A methionine, long, flexible and tipped with a thioether, stands at the start of one helix in the target, an Alba-like domain-containing DNA/RNA-binding protein from the TACK group of archaea. The binder is a nanobody of 125 residues.

Target sequence: MVLIMKSVPIVYVGKKGMSFYLNVCLKLLEKGSHEIILEALGSNICKAVDVYNYLKYLFGHDTLDIEKVEIDMVEGETVRGLPKKVSRLRIHIIDRAKQAI

Starting nanobody: DVQLVESGGGSVQAGGSLRLSCAASGKTSDIFLMGWFRQAPGKEREGVAAGFVDTGYTYYADSVKGRFTVSLDNAENTVYLQMNSLKPEDTALYYCAAVKDDEDDPDGSSLIIYWGQGTQVTVSS

Folding the sequences together gives this model.
């Protein structure tokens, strides 16, 4: 088994509106992705949780579930280039209807 | 604000067809998704089918794939749901929805969802 995360799409949740991230995720799911990783830093973490919730509860993907959540801290910079520590969230979303095994 | 006008609901026998339509009016220029949701008695509202305005990408719940077709007329801000091979399990109140980003949310994480009044679809065996 090859542990390559490049075959699992990662959606980096940032400053764009919800419509952008929902569109990306919905396209991935319709094309047959059975797993999507939502990754967000700092203040975008709430938006990443909202992306999952809208997909599951608003758009009727009842077979979506969270496989795992990863929480850590990474180094970033302020707008003036000073180092800072930033919280990171990764949500591993799976679609049990499209599970490969 | 957005106003949604639905039509096309009714009663049919199993195996029959219905076509729902929903026209949006008002501040429609930033709607990014239009679609259909349904709620049967004692169940939660679920998504049925939706279309993305910019890309034309469509989404279907697994229970309706191959039987239902959603289509959008962007010039008329109208979404349609063609329902074929209807089953008693499709009996529900069907809602049109239009979705846009909440431009007033400083975090950019909220949606505004406009709902129609709902139209009843009843499928008898």
């Amino acid at each position: 088994m090859v542990l390559i995360m490049k075959s699992v799409p990662i959606v980096y949740v940032g400053k764009k509106g919800m419509s952008f991230y929902l569109n990306v995720c919905l396209k991935l799911l319709e094309k047959g992705s059975h797993e999507i990783i939502l990754e967000a830093l700092g203040s975008n973490i709430c938006k990443a949780v909202d992306v999952y919730n809208y997909l599951k509860y608003l758009f009727g993907h009842d077979t979506l579930d969270i496989e795992k959540v990863e929480i850590d801290m990474v180094e970033g910079e302020t707008v003036r280039g000073l180092p800072k520590k930033v919280s990171r969230l990764r949500i591993h979303i799976i679609d049990r209807a499209k599970q490969a095994i | 604000d957005v106003q949604l006008v639905e039509s096309g609901g009714g009663s049919v026998q199993a195996g029959g067809s219905l076509r729902l339509s929903c026209a949006a009016s008002g501040k429609t220029s930033d709607i990014f998704l239009m679609g259909w949701f349904r709620q049967a008695p004692g169940k939660e509202r679920e998504g049925v089918a939706a279309g993305f305005v910019d890309t034309g990408y469509t989404y279907y719940a697994d229970s309706v794939k191959g039987r239902f077709t959603v289509s959008l007329d962007n010039a008329e801000n109208t979404v349609y749901l063609q329902m074929n091979s209807l089953k008693p399990e499709d009996t529900a109140l069907y809602y049109c929805a239009a979705v846009k980003d909440d431009e007033d949310d400083p975090d950019g994480s909220s949606l505004i969802i406009y709902w129609g009044q709902g139209t009843q679809v009843t499928v008898s065996s």

That methionine is the target's Met18. Numbering runs sequentially along each chain and follows no antibody scheme. All structures and all effects on binding described here come from computation, and none from laboratory measurement.

Each variant makes changes in the nanobody and is compared with the parent sequence, the best design up to that point. The starting design has no reliable position on the target, so its residues have no assignable contacts.

## Variant 1: positions 32 and 111

The change p.Phe32Leu removes an aromatic ring from CDR1, and p.Leu111Gln puts a polar amide in CDR3. Neither original residue has a known partner. The variant is inferior by the score, and its placement remains uncertain. Lost hydrophobic surface is one possible cause.

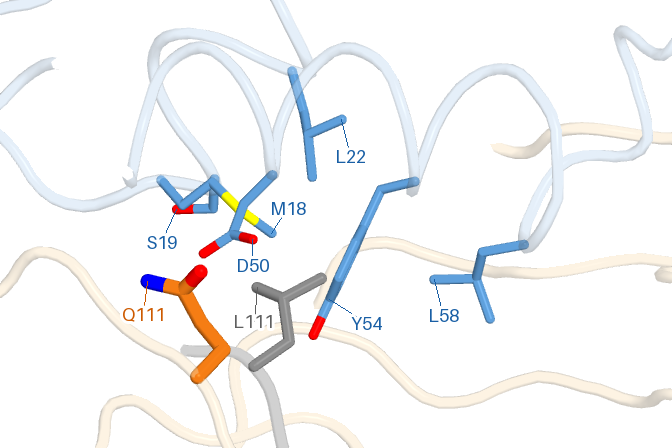
The change p.Leu111Gln near target Met18, Leu22 and Tyr54, with the old side chain gray, the new one orange and target residues blue. Here and below, any dashes link polar atoms that lie close in one sampled model; the text counts only contacts that most of the models share.

## Variant 2: positions 59 and 109

Here p.Tyr59Thr shortens a CDR2 side chain, while p.Ser109Ile replaces a CDR3 hydroxyl with branched hydrocarbon. By the score, the result is inferior. No dependable binding mode emerges to show which change is responsible.

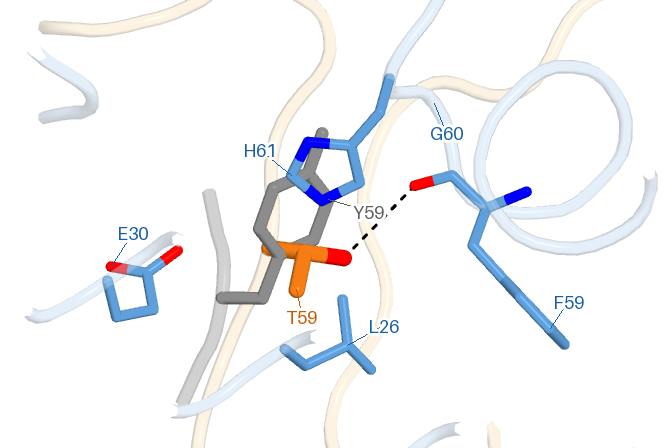
The change p.Tyr59Thr beside target Leu26, Phe59 and His61.

## Variant 3: positions 52 and 109

This variant trades a CDR2 ring for an amide through p.Phe52Gln and lengthens a CDR3 side chain through p.Ser109Met. It proves inferior to the parent sequence by the score. The nanobody is still not reliably docked, so contacts offer no explanation.

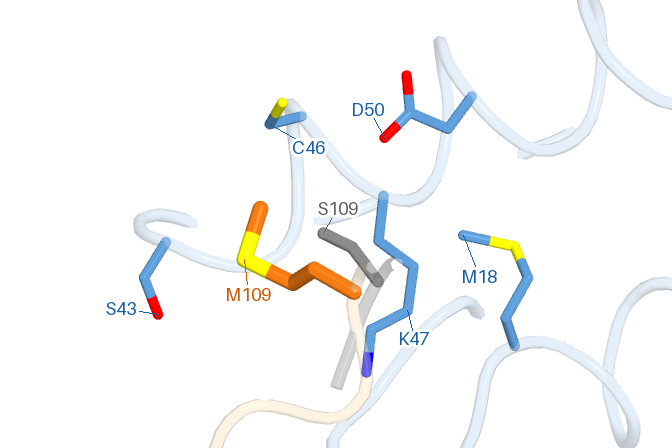
The change p.Ser109Met with target Met18, Lys47 and Asp50.

## Variant 4: positions 32 and 52

Two phenylalanines, in CDR1 and CDR2, turn polar with p.Phe32His and p.Phe52Lys. The score marks the pair as inferior. Both new side chains cost more to remove from water, which may matter, although the model settles on no clear arrangement.

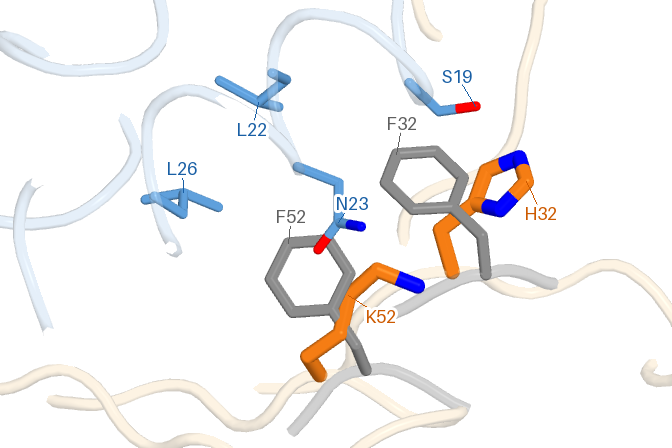
The changes p.Phe32His and p.Phe52Lys near target Ser19, Leu22, Asn23 and Leu26.

## Variant 5: positions 111 and 113

In CDR3, p.Leu111Arg introduces a positive charge and p.Ile113Tyr a phenolic ring, each replacing an aliphatic residue. This combination is inferior by the score. Charge or bulk could be at fault, but the docking is too uncertain to say.

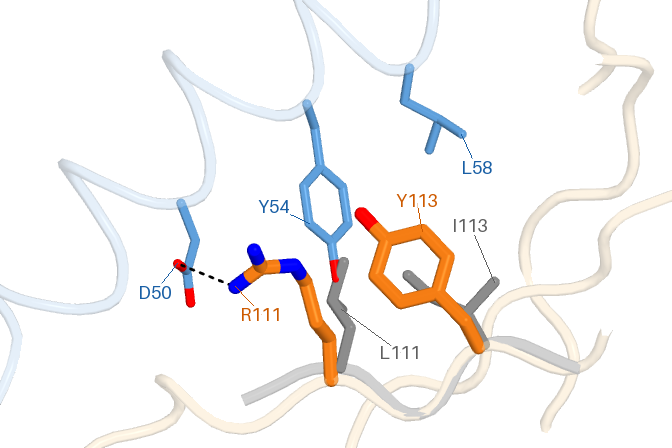
The changes p.Leu111Arg and p.Ile113Tyr near target Asp50, Tyr54 and Leu58, with the old binder laid onto the new pose.

## Variant 6: an aromatic pair

The same two CDR3 positions receive rings, through p.Leu111Tyr and p.Ile113Phe. Judged by the score, the variant is inferior, again without a trustworthy interface. Since the pair stays largely hydrophobic, shape may matter here as well as polarity.

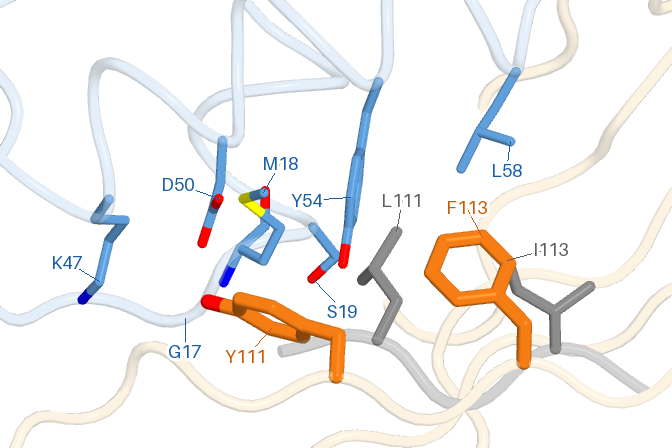
The changes p.Leu111Tyr and p.Ile113Phe near target Met18, Tyr54 and Leu58.

## Variant 7: positions 32 and 110

With p.Phe32Gln, CDR1 loses hydrophobic surface, and with p.Ser110Leu, CDR3 gains some. The variant is about level with the parent sequence by the score. Neither design docks convincingly, so the tie could reflect either harmless changes or opposing effects.

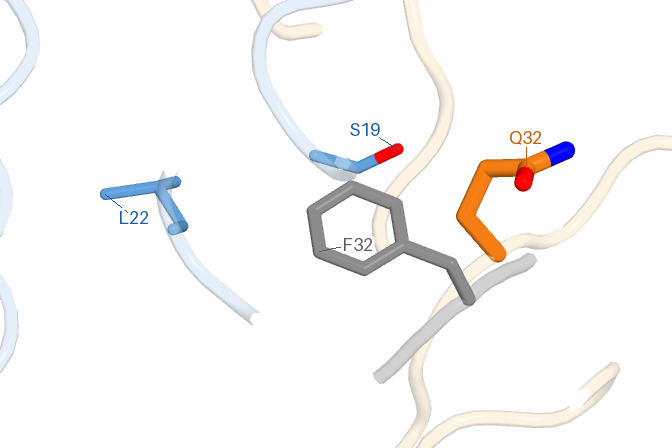
The change p.Phe32Gln beside target Ser19 and Leu22.

## Variant 8: positions 53 and 57

Within CDR2, p.Val53Arg adds a long cationic side chain and p.Tyr57Leu exchanges a phenol for a smaller aliphatic group. The score is essentially unchanged. No contacts can be assigned, and the starting design remains the parent sequence.

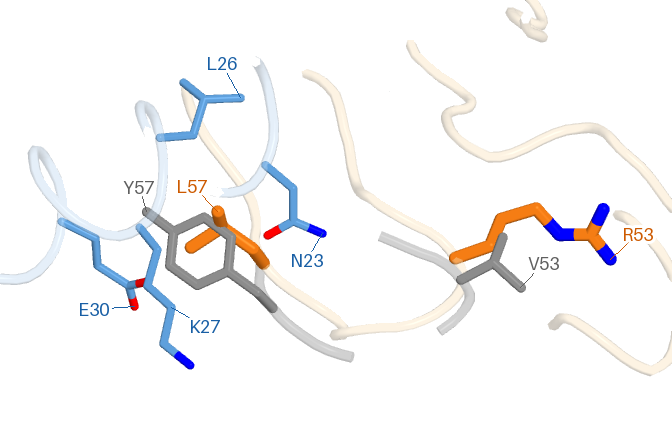
The changes p.Val53Arg and p.Tyr57Leu with target Asn23, Leu26, Lys27 and Glu30.

## Variant 9: positions 55 and 59

CDR2 gains a longer polar group from p.Thr55Gln and loses an aromatic ring through p.Tyr59Leu. By the score, variant and parent are comparable. The nanobody's position stays unresolved, and neither change is kept.

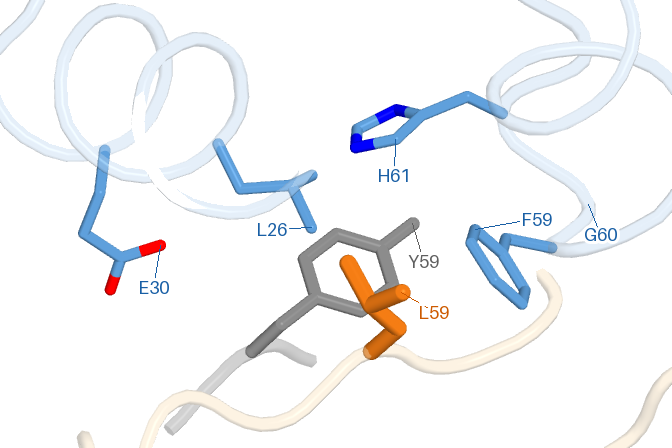
The change p.Tyr59Leu near target Leu26, Phe59 and His61.

## Variant 10: positions 57 and 59

Two CDR2 tyrosines become small polar residues through p.Tyr57Asp and p.Tyr59Thr. The outcome is inferior by the score, with no credible docking. Leucine at either position came with no net loss, which tentatively suggests that some nonpolar bulk is useful in this loop.

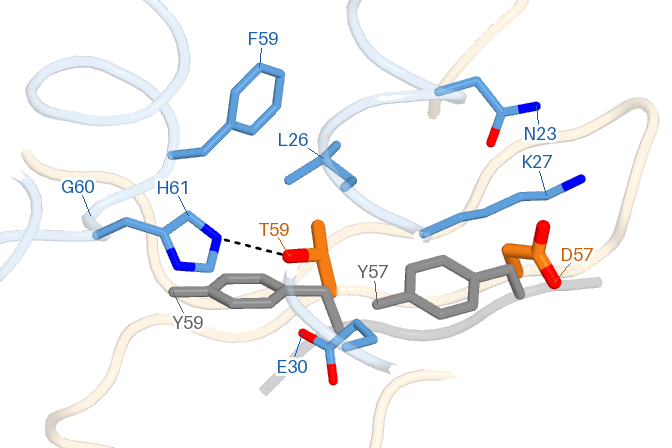
The changes p.Tyr57Asp and p.Tyr59Thr beside target Leu26, Lys27, Glu30 and Phe59.

## Variant 11: positions 101 and 111

In CDR3, p.Asp101Gln removes a negative charge and p.Leu111Ser removes most of a hydrophobic side chain. The score rates this variant inferior. Its contacts are unknown, but a pattern is forming: every variant that replaces Leu111 has so far fallen behind.

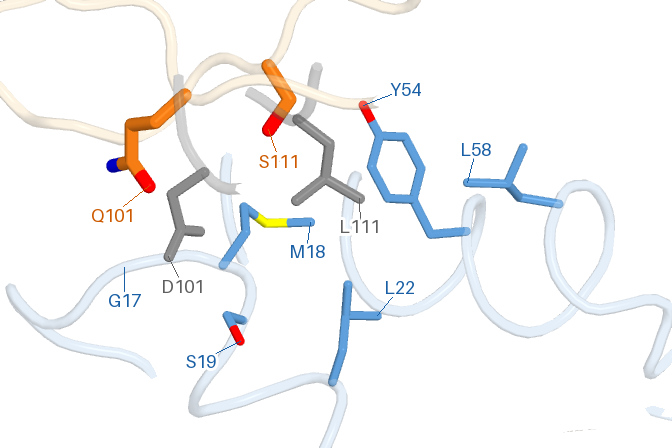
The changes p.Asp101Gln and p.Leu111Ser near target Met18, Ser19 and Tyr54.

## Variant 12: positions 32 and 108

The CDR1 change p.Phe32Leu returns, now with p.Gly108Tyr, which places a large ring at a flexible point in CDR3. Together they are inferior by the score. With the complex still ill defined, the cause is unclear.

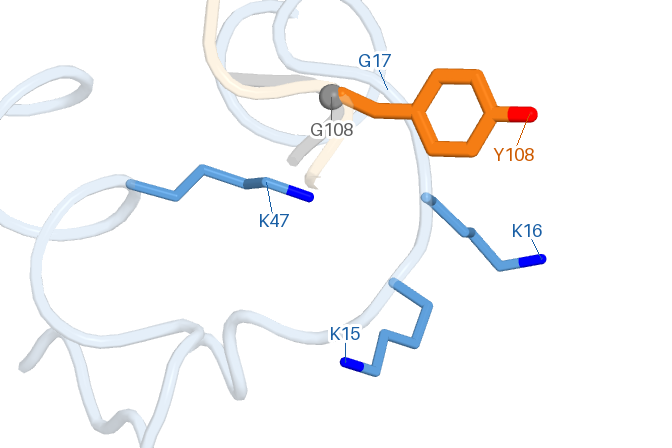
The change p.Gly108Tyr near target Lys15, Gly17 and Lys47.

## Variant 13: positions 108 and 109

Adjacent CDR3 residues grow through p.Gly108Ser and p.Ser109Phe. Against the parent sequence, the variant is inferior by the score. The loop may accommodate this pair poorly, though no reliable structure supports that reading.

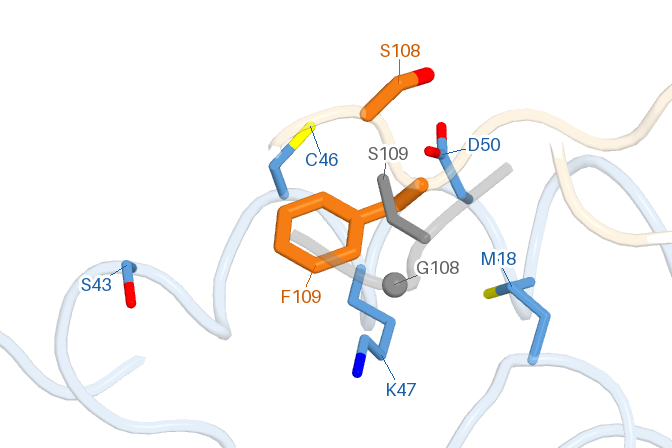
The changes p.Gly108Ser and p.Ser109Phe with target Met18, Cys46, Lys47 and Asp50.

## Variant 14: positions 101 and 107

Two CDR3 aspartates, neither with assignable contacts, are replaced. The change p.Asp101Glu extends the acid by one methylene, and p.Asp107Ser substitutes a small neutral group. The variant is superior by the score and becomes the parent sequence.

The nanobody now takes a defined position. Its Glu101 lies against target Gly17 and Met18 and hydrogen bonds to the backbone of Met18 and Ser19, while its Ser107 rests on target Cys46. The first turn of a helix exposes backbone NH groups and carries a partial positive charge, so it suits a carboxylate, and glutamate plausibly supplies the necessary reach. Removing the charge at 107 may also ease packing. The two contributions cannot be separated.

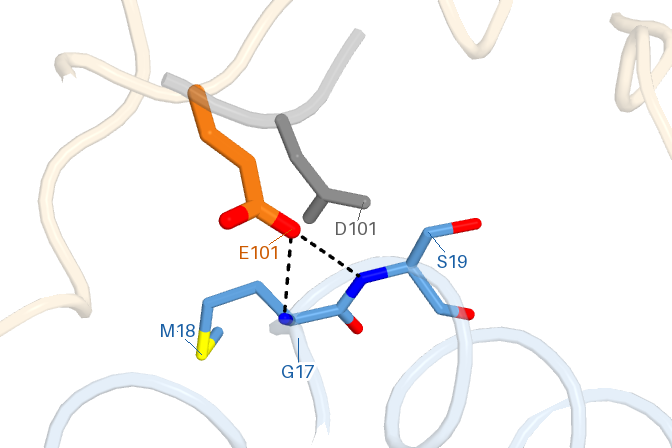
The change p.Asp101Glu beside target Gly17, Met18 and Ser19.

## Variant 15: the CDR3 glycine and serine

The changes are p.Gly108Phe and p.Ser109Val. In the parent sequence, Gly108 only grazes target Met18 and Lys47, whereas Ser109 contacts Met18, Lys47 and Asp50 and hydrogen bonds to Asp50. By the score the variant is superior, and both changes carry forward.

Phe108 has no persistent partner, and Val109 keeps only the contact with target Lys47. Elsewhere, nanobody Ile113 gains packing against target Tyr57, while nanobody Tyr59 loses its packing and hydrogen bond with target His61, and Glu101 leaves Gly17. The local contacts do not explain the gain, which may come from a shift in loop shape.

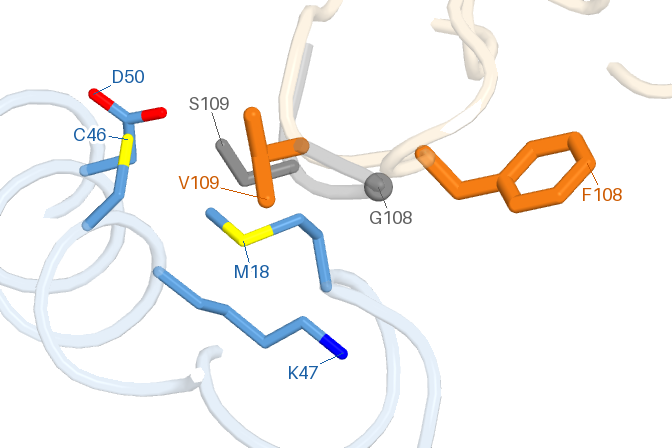
The changes p.Gly108Phe and p.Ser109Val near target Met18, Cys46, Lys47 and Asp50.

## Variant 16: positions 54 and 109

The change p.Asp54Gly strips the side chain from a CDR2 residue with no lasting target contact. It is paired with p.Val109Ser, at a residue that touches target Lys47. The variant is markedly inferior by the score.

Ser109 keeps the Lys47 contact and recovers its hydrogen bond to target Asp50. Nanobody Glu101 gains contact with target Gly17 and a bond to the Ser19 backbone, but Ile113 parts from target Tyr57. Gly54 has no steady partner. That lost packing may contribute, or glycine may loosen CDR2, since a residue can support a loop without touching the target.

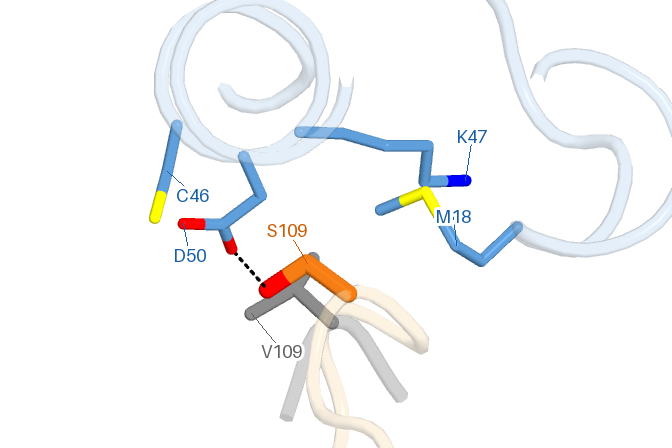
The change p.Val109Ser with target Met18, Cys46, Lys47 and Asp50.

## Variant 17: the CDR1 phenylalanine and CDR3 leucine

Here p.Phe32Trp enlarges a ring that lies on target Ser19 and Leu22. Its companion, p.Leu111Met, alters a residue that packs against target Met18 and Tyr54 and makes a backbone hydrogen bond to Tyr54. The score finds this variant far inferior.

The defined binding mode disappears. Tryptophan may be too large, or unbranched methionine may fill the leucine's space poorly. A close fit at 111 would agree with all the earlier replacements there, although none was tested alone.

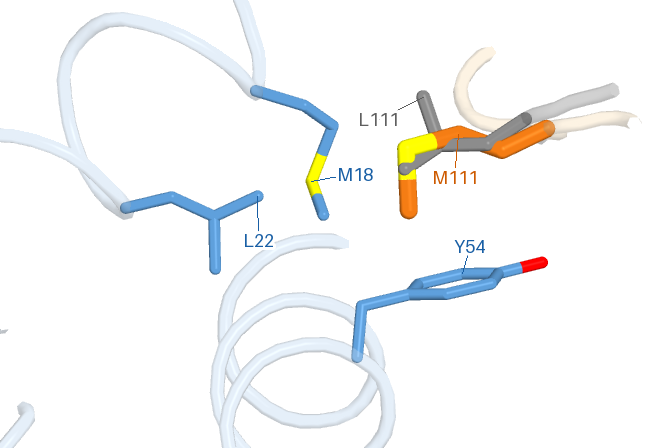
The change p.Leu111Met beside target Met18, Leu22 and Tyr54.

## Variant 18: positions 33 and 99

Two aliphatic residues grow, through p.Leu33Tyr in CDR1 and p.Val99Leu in CDR3. In the parent sequence, Leu33 rests against target Phe59 and Val99 just brushes target Leu58. The result is inferior by the score, and by a wide margin.

The model can no longer place the nanobody reliably. Crowding at this hydrophobic patch is a plausible cause, since a light contact need not mean there is room to spare.

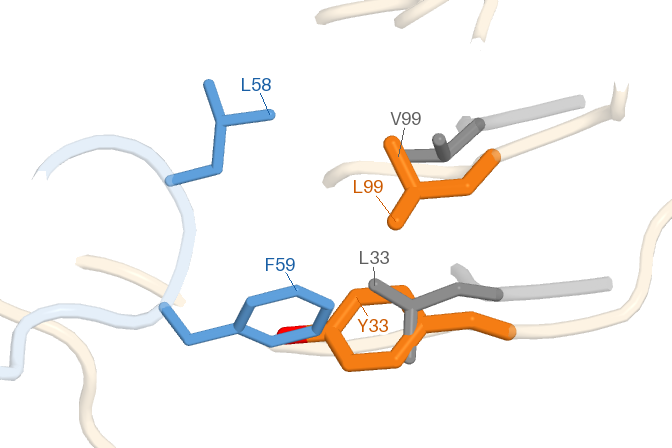
The changes p.Leu33Tyr and p.Val99Leu with target Leu58 and Phe59.

## Variant 19: positions 57 and 109

This variant combines p.Tyr57Leu with p.Val109Ser. The nanobody's Tyr57 in CDR2 packs against target Asn23, Leu26 and Lys27 and hydrogen bonds to Glu30, while its Val109 touches target Lys47. By the score the variant is far superior, and both changes are kept.

Leu57 retains the packing but gives up the hydrogen bond. Ser109 keeps Lys47 and bonds to target Asp50 again. Nanobody Phe52 gains contact with target Phe59, Thr55 with Asn23, and Glu101 with Gly17, which suggests that the smaller leucine lets CDR2 settle closer.

Context evidently matters. The same leucine came with no gain in variant 8, alongside Arg53 and without a defined interface, and the same serine came with a large loss in variant 16, alongside Gly54.

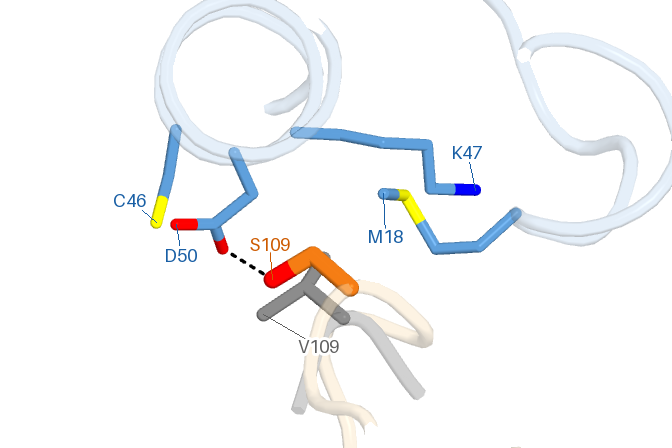
The change p.Val109Ser near target Met18, Cys46, Lys47 and Asp50.

## What the target asks of a binder

Variant 19 is the best design overall, far superior to the start by the score, with a moderately confident predicted interface. It retains p.Tyr57Leu, p.Asp101Glu, p.Asp107Ser and p.Gly108Phe.

Final nanobody: DVQLVESGGGSVQAGGSLRLSCAASGKTSDIFLMGWFRQAPGKEREGVAAGFVDTGLTYYADSVKGRFTVSLDNAENTVYLQMNSLKPEDTALYYCAAVKEDEDDPSFSSLIIYWGQGTQVTVSS

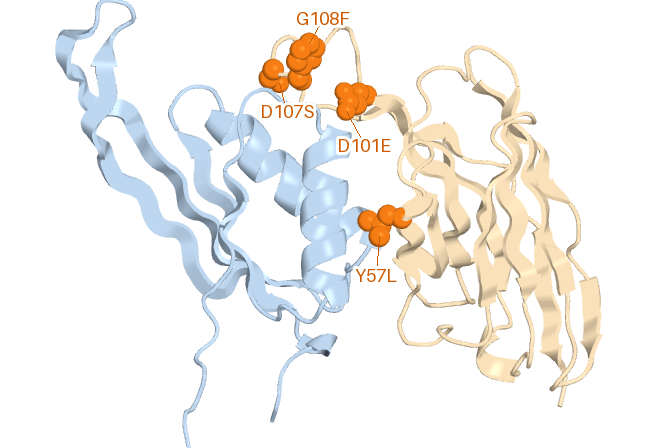
The final complex, with the target pale blue, the binder pale orange and side chains that differ from the start as orange spheres.

The predictions favor a broad hydrophobic surface with well-placed polar anchors. In CDR3, they favor glutamate at 101 for the helix start at target Met18 and Ser19, leucine at 111 against target Met18 and Tyr54, and isoleucine at 113 against target Tyr57. Serine at 109 pairs with target Asp50, although valine is also workable. Ser107 and Phe108 arrive with gains, but their individual roles are unresolved.

In CDR1, Phe32 covers target Leu22 and Leu33 meets target Phe59. In CDR2, Phe52, Leu57 and Tyr59 provide nonpolar surface around target Leu26, while Thr55 hydrogen bonds to target Asn23. The framework extends the interface, with Phe37 on target Leu58, Trp115 on target Tyr57 and Glu46 on target His61. Its Lys65 forms a salt bridge with target Glu30, though close to the like charge of target Lys98.

The predictions disfavor replacing Leu111, making position 52 polar, shrinking Tyr59 to threonine, adding bulk at 32, 33 or 99, and placing glycine at 54. Each warning rests on paired changes. Overall, the models favor side chains that fit the space available, and an extra hydrogen bond does not by itself ensure stronger predicted binding.